User: The target is ribose 5-phosphate isomerase B from Pseudomonadota.

Target sequence: MKIAVASDHAGLELKNFIRDFLKEKKFEVADLGTQNDCSVDYPVYADKMAAQILARKADLGVLVCGTGIGISIRANRHKGIRAALLYSDDVAVMAKKHNNANVIVFGGRTMDKNDVIKRIELFLDAKFEGGRHQNRIDLLDK

Starting minibinder: GPVSEEERAQLLRFAEIMEEYSPVLAERLRELLEQGASKEELRELLEIMMEIYMANVEREANQ

Predicted structure:
């Protein structure tokens, strides 16, 4: 399973923590940046992530900014991207089961890193349910 | 290097195609072209746009 990670400067520390955790778990990880704490515009990283996911160079994307809100909004501007902000454990499960999210999003200033790791594991362990949920997903890009 | 008149026309057609897949990137390309951006200034944007375009064309062909 190939996972891409990206963040702006506000999400850098959390992105690096997530990247290292995923590498320890033996996932193939692509780090799209940012690489340092110099101020950058988060929409650029959402756009890079969209390209990776849509080209199937990664199976899952992880995006981080300060709250996660702005970067998730931008990511969802691309046809075929389903970016979900995982602000609770239940949402992490449901983002897979009901929404088949292909990008998961966290806030580097607002979320505890240990909660984030737990939610990544919950998302990965859950299964998309298909059926009526697929029908609703099909409407997102119409 | 500067964008030729022929290249500008081709890029504007590409922006129109990209409206279906990523209107925000189509808009950005048009903005940069209007500002007189060089080929070097467009490189990263065009790489992202091409990757998204090819992925969507492939997906549609497989449906």
């Amino acid at each position: 399973m190939k996972i891409a990670v990206a963040s702006d400067h506000a999400g850098l520390e959390l992105k690096n923590f997530i990247r290292d955790f995923l590498k320890e778990k033996k996932f193939e990880v692509a780090d799209l940046g940012t690489q340092n704490d110099c101020s950058v515009d988060y929409p650029v990283y959402a756009d890079k992530m969209a390209a990776q996911i849509l080209a199937r160079k990664a199976d899952l994307g992880v995006l981080v900014c300060g709250t996660g809100i702005g970067i998730s909004i931008r990511a969802n501007r691309h046809k075929g991207i389903r970016a979900a902000l995982l602000y609770s454990d239940d949402v992490a499960v449901m983002a897979k089961k009901h929404n088949n999210a292909n990008v998961i999003v966290f806030g580097g200033r607002t979320m505890d890193k240990n909660d984030v790791i737990k939610r990544i594991e919950l998302f990965l362990d859950a299964k998309f349910e298909g059926g009526r949920h697929q029908n609703r997903i099909d409407l997102l890009d119409k | 290097g500067p964008v030729s008149e022929e290249e500008r026309a081709q890029l504007l057609r590409f922006a129109e195609i990209m409206e279906e897949y990523s209107p925000v990137l189509a808009e950005r390309l048009r903005e940069l072209l209007e500002q007189g951006a060089s080929k070097e200034e467009l490189r990263e944007l065009l790489e992202i746009m091409m990757e998204i375009y090819m992925a969507n064309v492939e997906r549609e062909a497989n449906q």

All structures and binding outcomes here are predictions from modelled interfaces, not measurements.

The first step changes the binder's Leu25 to His, Ala55 to Leu and Glu60 to Gln. Leu25 rests against target Asp47 and His78, Ala55 meets target Leu54, and Glu60 grazes target Lys79. What happens?

Reply: Predicted affinity decreases sharply, and no reliable bound arrangement emerges. A more polar residue at 25 or extra bulk at 55 could spoil the fit, but the edits cannot be separated. The starting design remains the baseline.

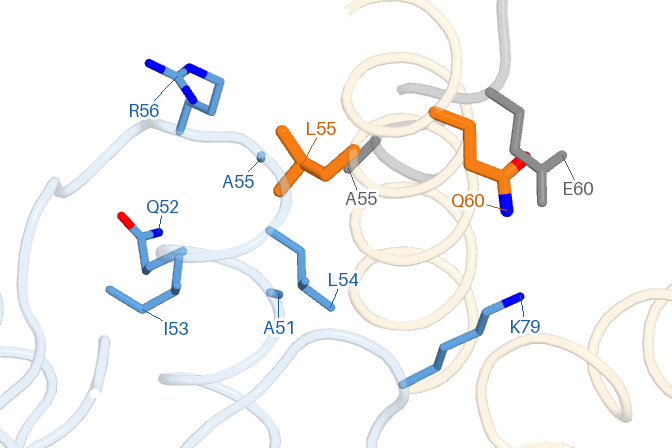
Ala55 to Leu and Glu60 to Gln near target Leu54 and Lys79, with old side chains gray, new ones orange and target residues blue. In every panel, a dashed line is a polar contact in that particular model; the text follows the consensus of the predictions, so the two can differ.

User: What about Arg13 to Lys in the binder's first helix? Arg13 has no lasting contact with the target.

Reply: The edit is predicted to be harmless, with essentially no change. Lysine keeps the positive charge and also stays clear of the target, which probably explains it. The baseline keeps Arg13.

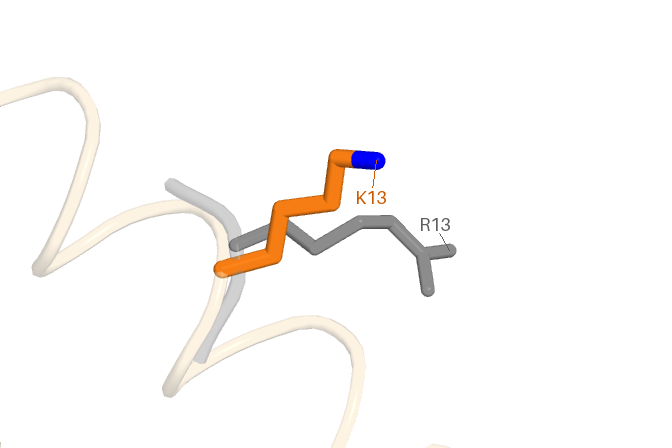
Arg13 to Lys, with no target residue close enough to draw.

User: Binder Ile52, in the third helix, sits against target Ala51 and Leu54. How does Ile52 to Phe fare?

Reply: It is predicted to be harmful, and the binder's placement becomes uncertain. Both side chains are hydrophobic, so shape is the likely problem: a rigid ring may not fit where isoleucine does. Ile52 stays.

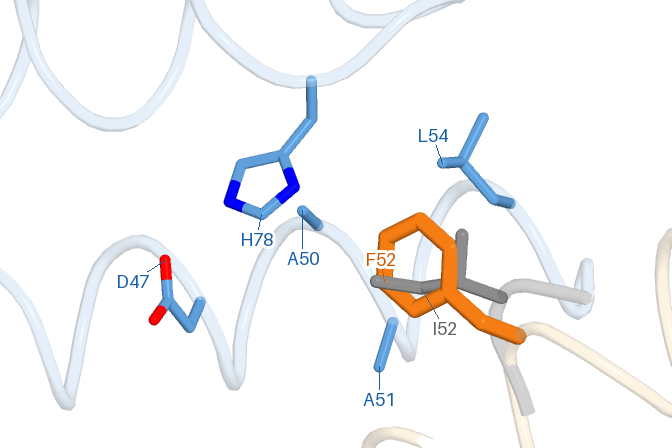
Ile52 to Phe beside target Ala51, Leu54 and His78.

User: Further along that helix, Arg59 only brushes target Leu54. What does Arg59 to Val do?

Reply: Predicted affinity decreases, with no dependable docking, so the edit is dropped. So light a contact hardly explains the loss. Valine's shorter reach or its poorer suitability for helices might contribute.

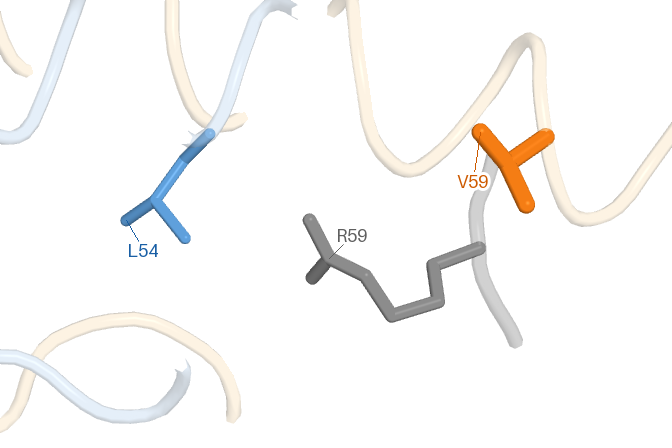
Arg59 to Val near target Leu54.

User: And Asn62 to Glu? Asn62 lies near the binder's C-terminus, without a steady partner on the target.

Reply: This edit is predicted to be helpful. Glu62 forms a salt bridge with Arg56 in a target loop. Added length and negative charge appear to turn an idle position into an anchor, and Glu62 joins the baseline.

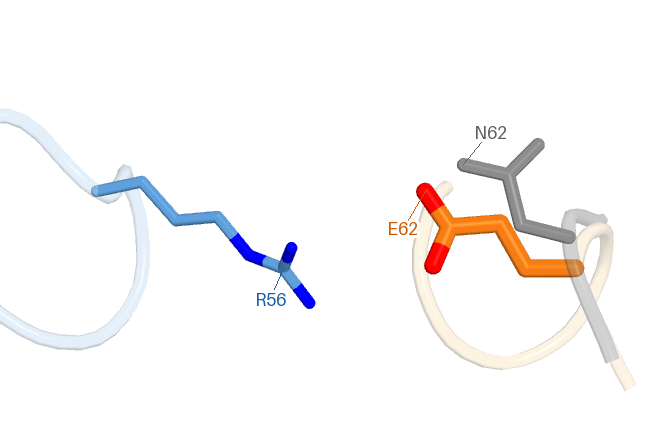
Asn62 to Glu beside target Arg56.

User: The next step combines Glu20 to Arg, Leu25 to Phe and Asn56 to Trp. Glu20 has a salt bridge with target Lys79, Leu25 touches target Asp47 and His78, and Asn56 skims target Leu54. What is the result?

Reply: Predicted affinity increases, and all three edits are carried forward. The binder shifts on the target. Arg20 makes a backbone hydrogen bond with target Lys79, Trp56 lightly touches that lysine, and Phe25 adds target Ala51 to its neighbors.

Binder Val24 trades target Arg74 for His78, while binder Ile52 reaches target Ala55 and binder Ala55 reaches target Arg56. The hydrogen bonds from binder Tyr21 to target Lys79 and binder Ser22 to target His78 disappear. Broader packing may outweigh those losses, but no single edit can take the credit.

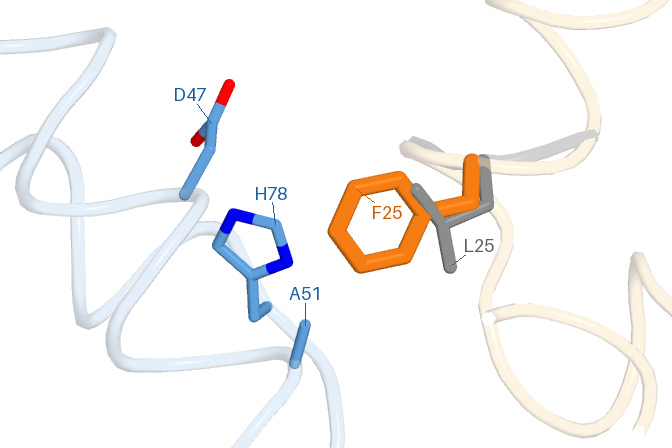
Leu25 to Phe among target Asp47, Ala51 and His78.

User: What about Ile17 to Met with Phe25 to Leu? Ile17 has no regular target contact, while Phe25 lies against target Asp47, Ala51 and His78.

Reply: Together they are predicted to be helpful, and both enter the baseline. Met17 stays off the interface, and Leu25 touches target Asp47 and His78. The Tyr21 and Ser22 hydrogen bonds return, as does Val24's contact with target Arg74. Arg20 loses its hydrogen bond, Val24 leaves target His78, and Ile52 leaves target Ala55.

The smaller leucine may let the binder's loop around Ser22 settle back against the target, though Met17 could also contribute.

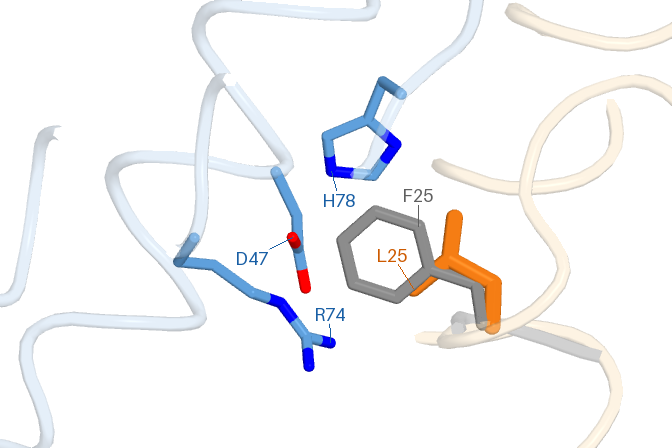
Phe25 to Leu near target Asp47, Arg74 and His78.

User: How about Ile52 to Lys, where the isoleucine contacts target Ala51 and Leu54?

Reply: Predicted affinity decreases greatly. The binder adopts a different orientation, in which Lys52 has no consistent target contact. Burying a charge against alanine and leucine is costly, which probably drives the rearrangement. The baseline is unchanged.

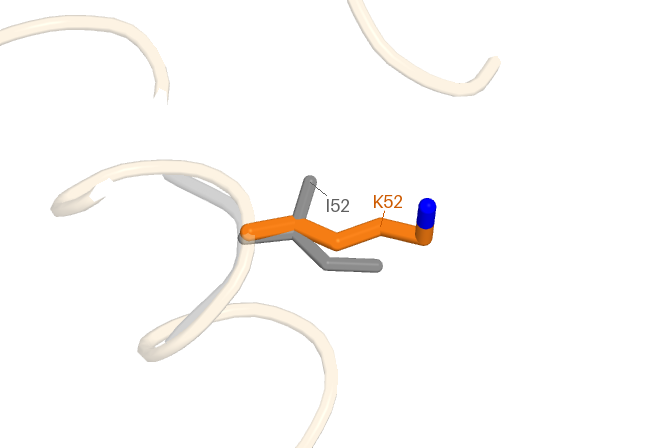
Ile52 to Lys, with no target residue near enough to show.

User: Now take Leu25 to Phe, Glu51 to Ser and Ile52 to Leu. Leu25 meets target Asp47 and His78, and Ile52 meets target Ala51 and Leu54. Glu51 lies along target Ala51, Ala55 and Lys57, forming a salt bridge with the lysine. What follows?

Reply: The combination is predicted to be very harmful and is set aside. Ser51 loses the salt bridge and only grazes target Ala55 and Lys57. Leu52 exchanges target Ala51 for Ala55, while Phe25 picks up Ala51.

As with the earlier Phe25 design, the Tyr21 and Ser22 hydrogen bonds vanish and Val24 moves from target Arg74 to His78. Binder Pro23 also meets target Lys79. Phe25 has appeared in an improved design, so the missing salt bridge or the reshaped side chain at 52 may matter more.

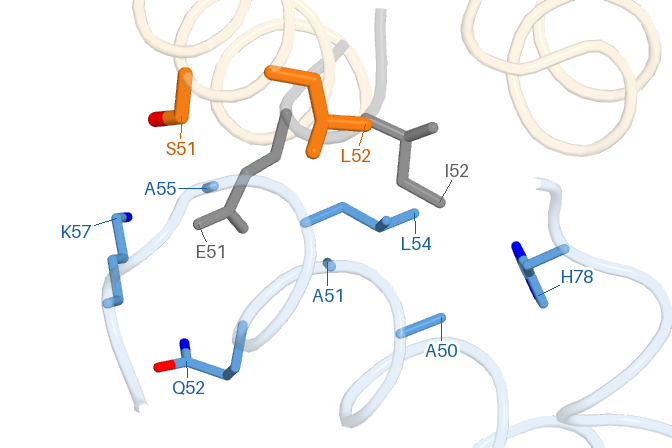
Ile52 to Leu and Glu51 to Ser near target Ala51, Leu54, Ala55 and Lys57.

User: Arg59 now hydrogen bonds to the backbone of target Leu54 and lies against Leu54 and the like-charged target Arg56. Glu62 pairs with that same arginine. What do Arg59 to Leu and Glu62 to Ala do?

Reply: They bring a large decrease in predicted affinity and are not kept. Neither new residue holds a contact with the target. Removing the hydrogen bond and salt bridge probably frees the end of the helix, outweighing any relief from charge repulsion.

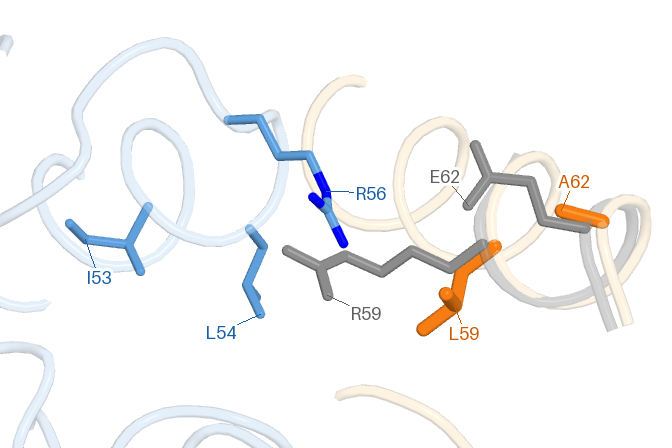
Arg59 to Leu and Glu62 to Ala near target Ile53, Leu54 and Arg56.

User: Met18, in the binder's first helix, has no persistent target contact. What comes of Met18 to Ile?

Reply: Predicted affinity increases, and Ile18 becomes part of the baseline. It also stays off the target, so the contacts do not explain the gain. Altered packing within the binder is one possibility.

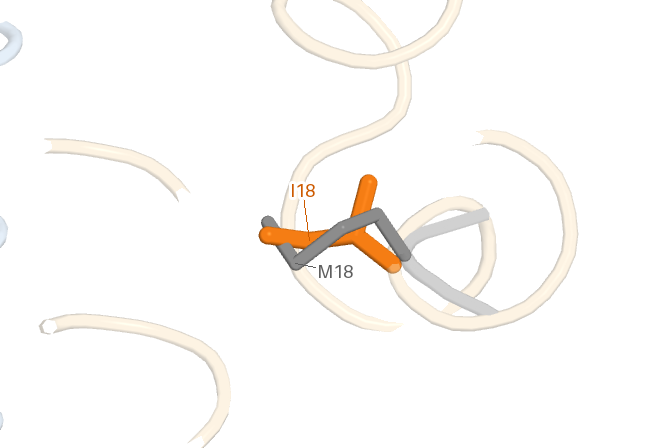
Met18 to Ile, with no target residue within drawing range.

User: What about Ile52 to Phe together with Arg59 to Val? Ile52 rests on target Ala51 and Leu54. Arg59 now hydrogen bonds to the backbone of target Ile53 and Leu54, and touches target Leu54 and Arg56.

Reply: The pair is predicted to be strongly harmful, leaving no trustworthy placement, and the baseline stands. Each edit was unfavorable alone. Here, likely crowding at 52 comes with a valine side chain that cannot donate hydrogen bonds.

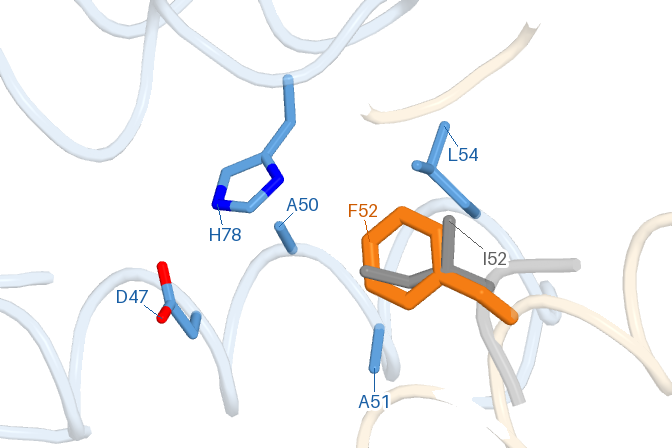
Ile52 to Phe near target Ala50, Ala51 and Leu54.

User: Binder Glu44 lies against target Lys48 in a salt bridge, and Arg59 grips the backbone of target Ile53 and Leu54. How do Glu44 to Phe and Arg59 to Met fare?

Reply: Predicted affinity decreases steeply, with no convincing complex, so neither is adopted. Phenylalanine cannot pair with lysine's charge as glutamate does, and methionine lacks arginine's hydrogen bond donors. The third helix may lose a hold toward each end, though each edit's share is unknown.

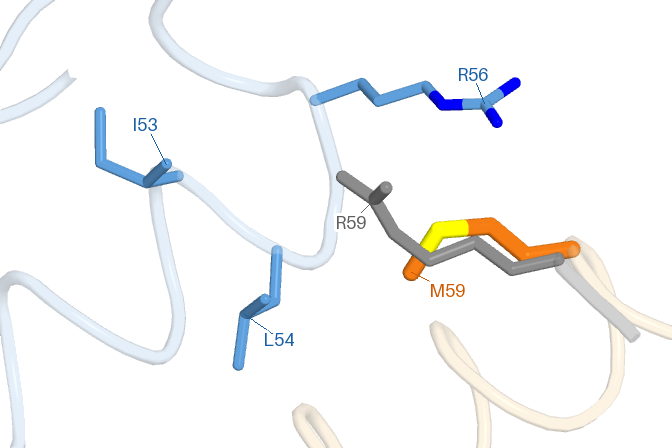
Arg59 to Met beside target Ile53, Leu54 and Arg56.

User: And Ile52 to Val with Glu62 to Asp? Ile52 contacts target Ala51 and Leu54, and Glu62 pairs with target Arg56.

Reply: These edits are predicted to be very harmful and are discarded. Val52 keeps the same partners, but Asp62 makes no steady contact, and Arg59 stops resting against target Arg56. Each side chain is one carbon shorter, so aspartate may fall short of the arginine while valine fills its space less well.

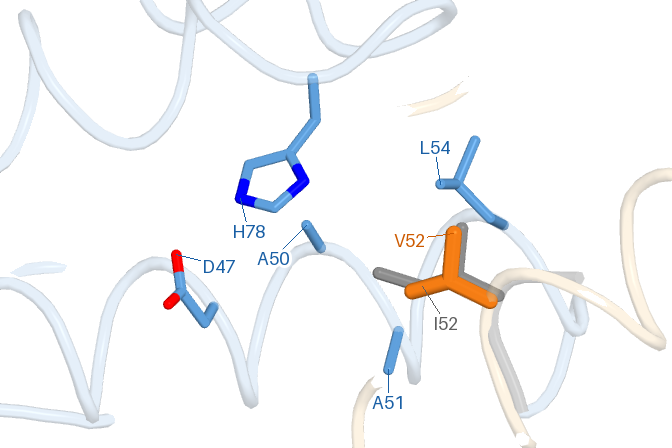
Ile52 to Val near target Ala51 and Leu54.

User: Binder Ala55 sits against target Leu54 and the target's own Ala55. What does Ala55 to Val do?

Reply: Predicted affinity decreases by a wide margin. Val55 keeps both neighbors, but binder Trp56 comes away from target Leu54, and Arg59 loses its packing against target Leu54 and Arg56. The branched side chain seems to wedge the helix away from the surface. Alanine stays.

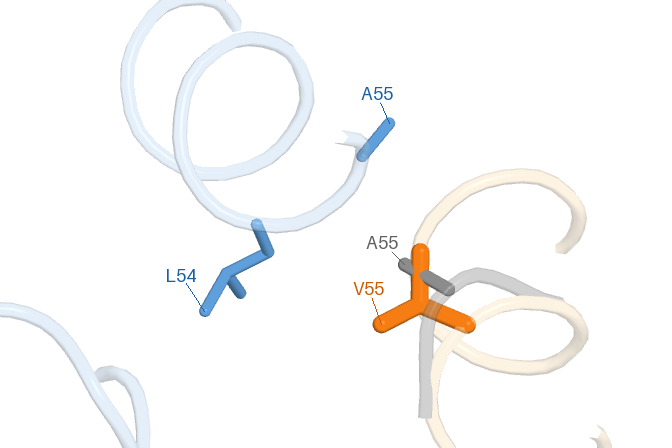
Ala55 to Val against target Leu54 and Ala55.

User: Consider Leu25 to Tyr, Glu44 to Asp and Glu62 to Gly. Leu25 touches target Asp47 and His78, while the glutamates form salt bridges with target Lys48 and Arg56, respectively. How does this step go?

Reply: It is predicted to be highly harmful, and the binder has no well-defined position on the target. Tyrosine adds bulk, aspartate shortens the reach toward target Lys48, and glycine removes a charge while loosening the helix. Any of these could be responsible, and none is kept.

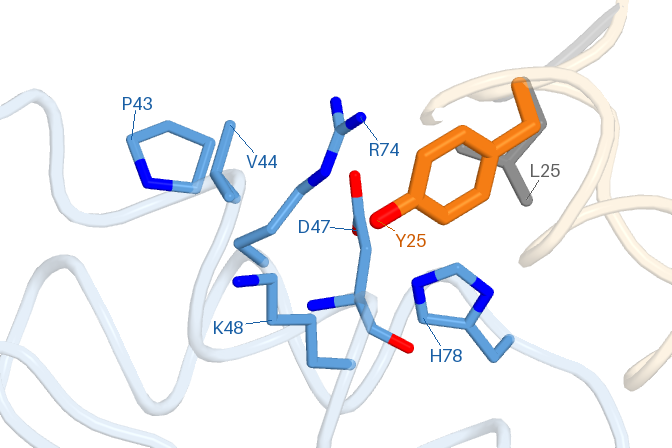
Leu25 to Tyr near target Asp47, Arg74 and His78.

User: Binder Trp56 now lies against target Leu54 and Lys79. What about Trp56 to Arg?

Reply: A large decrease in predicted affinity follows, with no credible docking, so Trp56 stays. Arginine gives up the broad ring and brings positive charge near target Lys79. Since the earlier designs dock with asparagine here, repulsion may matter as well as lost packing.

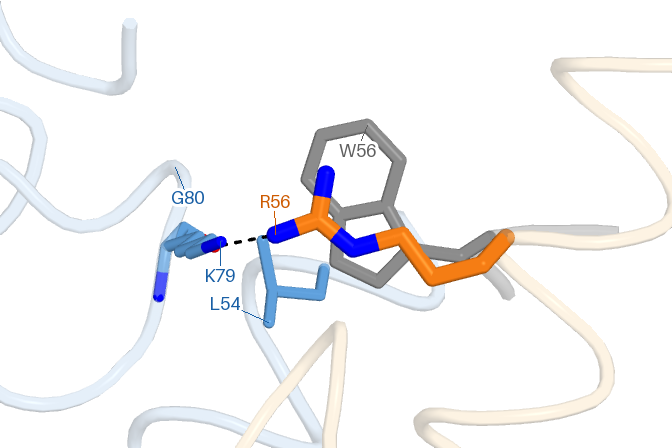
Trp56 to Arg near target Leu54, Lys79 and Gly80.

User: Which design comes out best, and what does this target want?

Reply: The best is the baseline reached with Met18 to Ile, which also carries Ile17 to Met, Glu20 to Arg, Asn56 to Trp and Asn62 to Glu. Its modelled interface is confident, and its predicted affinity is far above the starting design's.

Final sequence: GPVSEEERAQLLRFAEMIERYSPVLAERLRELLEQGASKEELRELLEIMMEIYMAWVEREAEQ

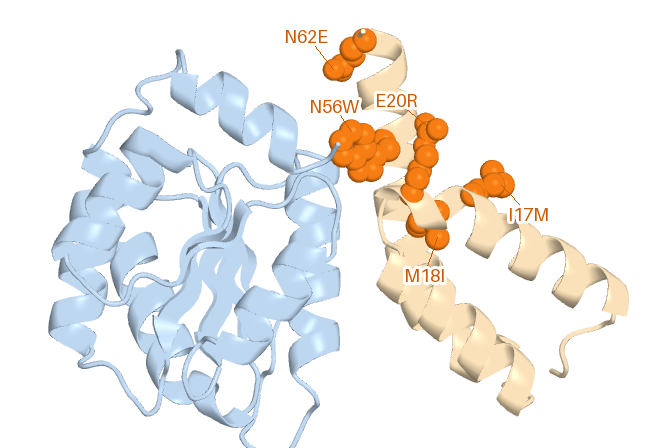
The final complex, with the target pale blue, the binder pale orange and side chains that differ from the start as orange spheres.

The predictions favor a closely fitted hydrophobic center around target Ala51, Leu54 and Ala55. On the binder, that means isoleucine at 52, a small alanine at 55 and tryptophan at 56 spanning target Leu54 and Lys79, with Ile48 nearby against target Asp47 and Lys48.

Around that center, they favor long polar side chains. Binder Glu44, Glu51 and Glu62 pair with target Lys48, Lys57 and Arg56, respectively, and Arg59 hydrogen bonds to the backbone of target Ile53 and Leu54. Among the glutamates, only Glu62 is supported by an edit made alone.

On the other flank, binder Tyr21 and Ser22 hydrogen bond to target Lys79 and His78, and Val24 rests on target Arg74 and Arg77. Leucine at 25 appears to suit this arrangement, though it is never varied alone.

The predictions argue against phenylalanine or lysine at binder position 52, extra bulk at 55, arginine at 56 and nonpolar replacements at 59. More tentatively, they discourage shortening or neutralizing the glutamates that reach the target's positive charges.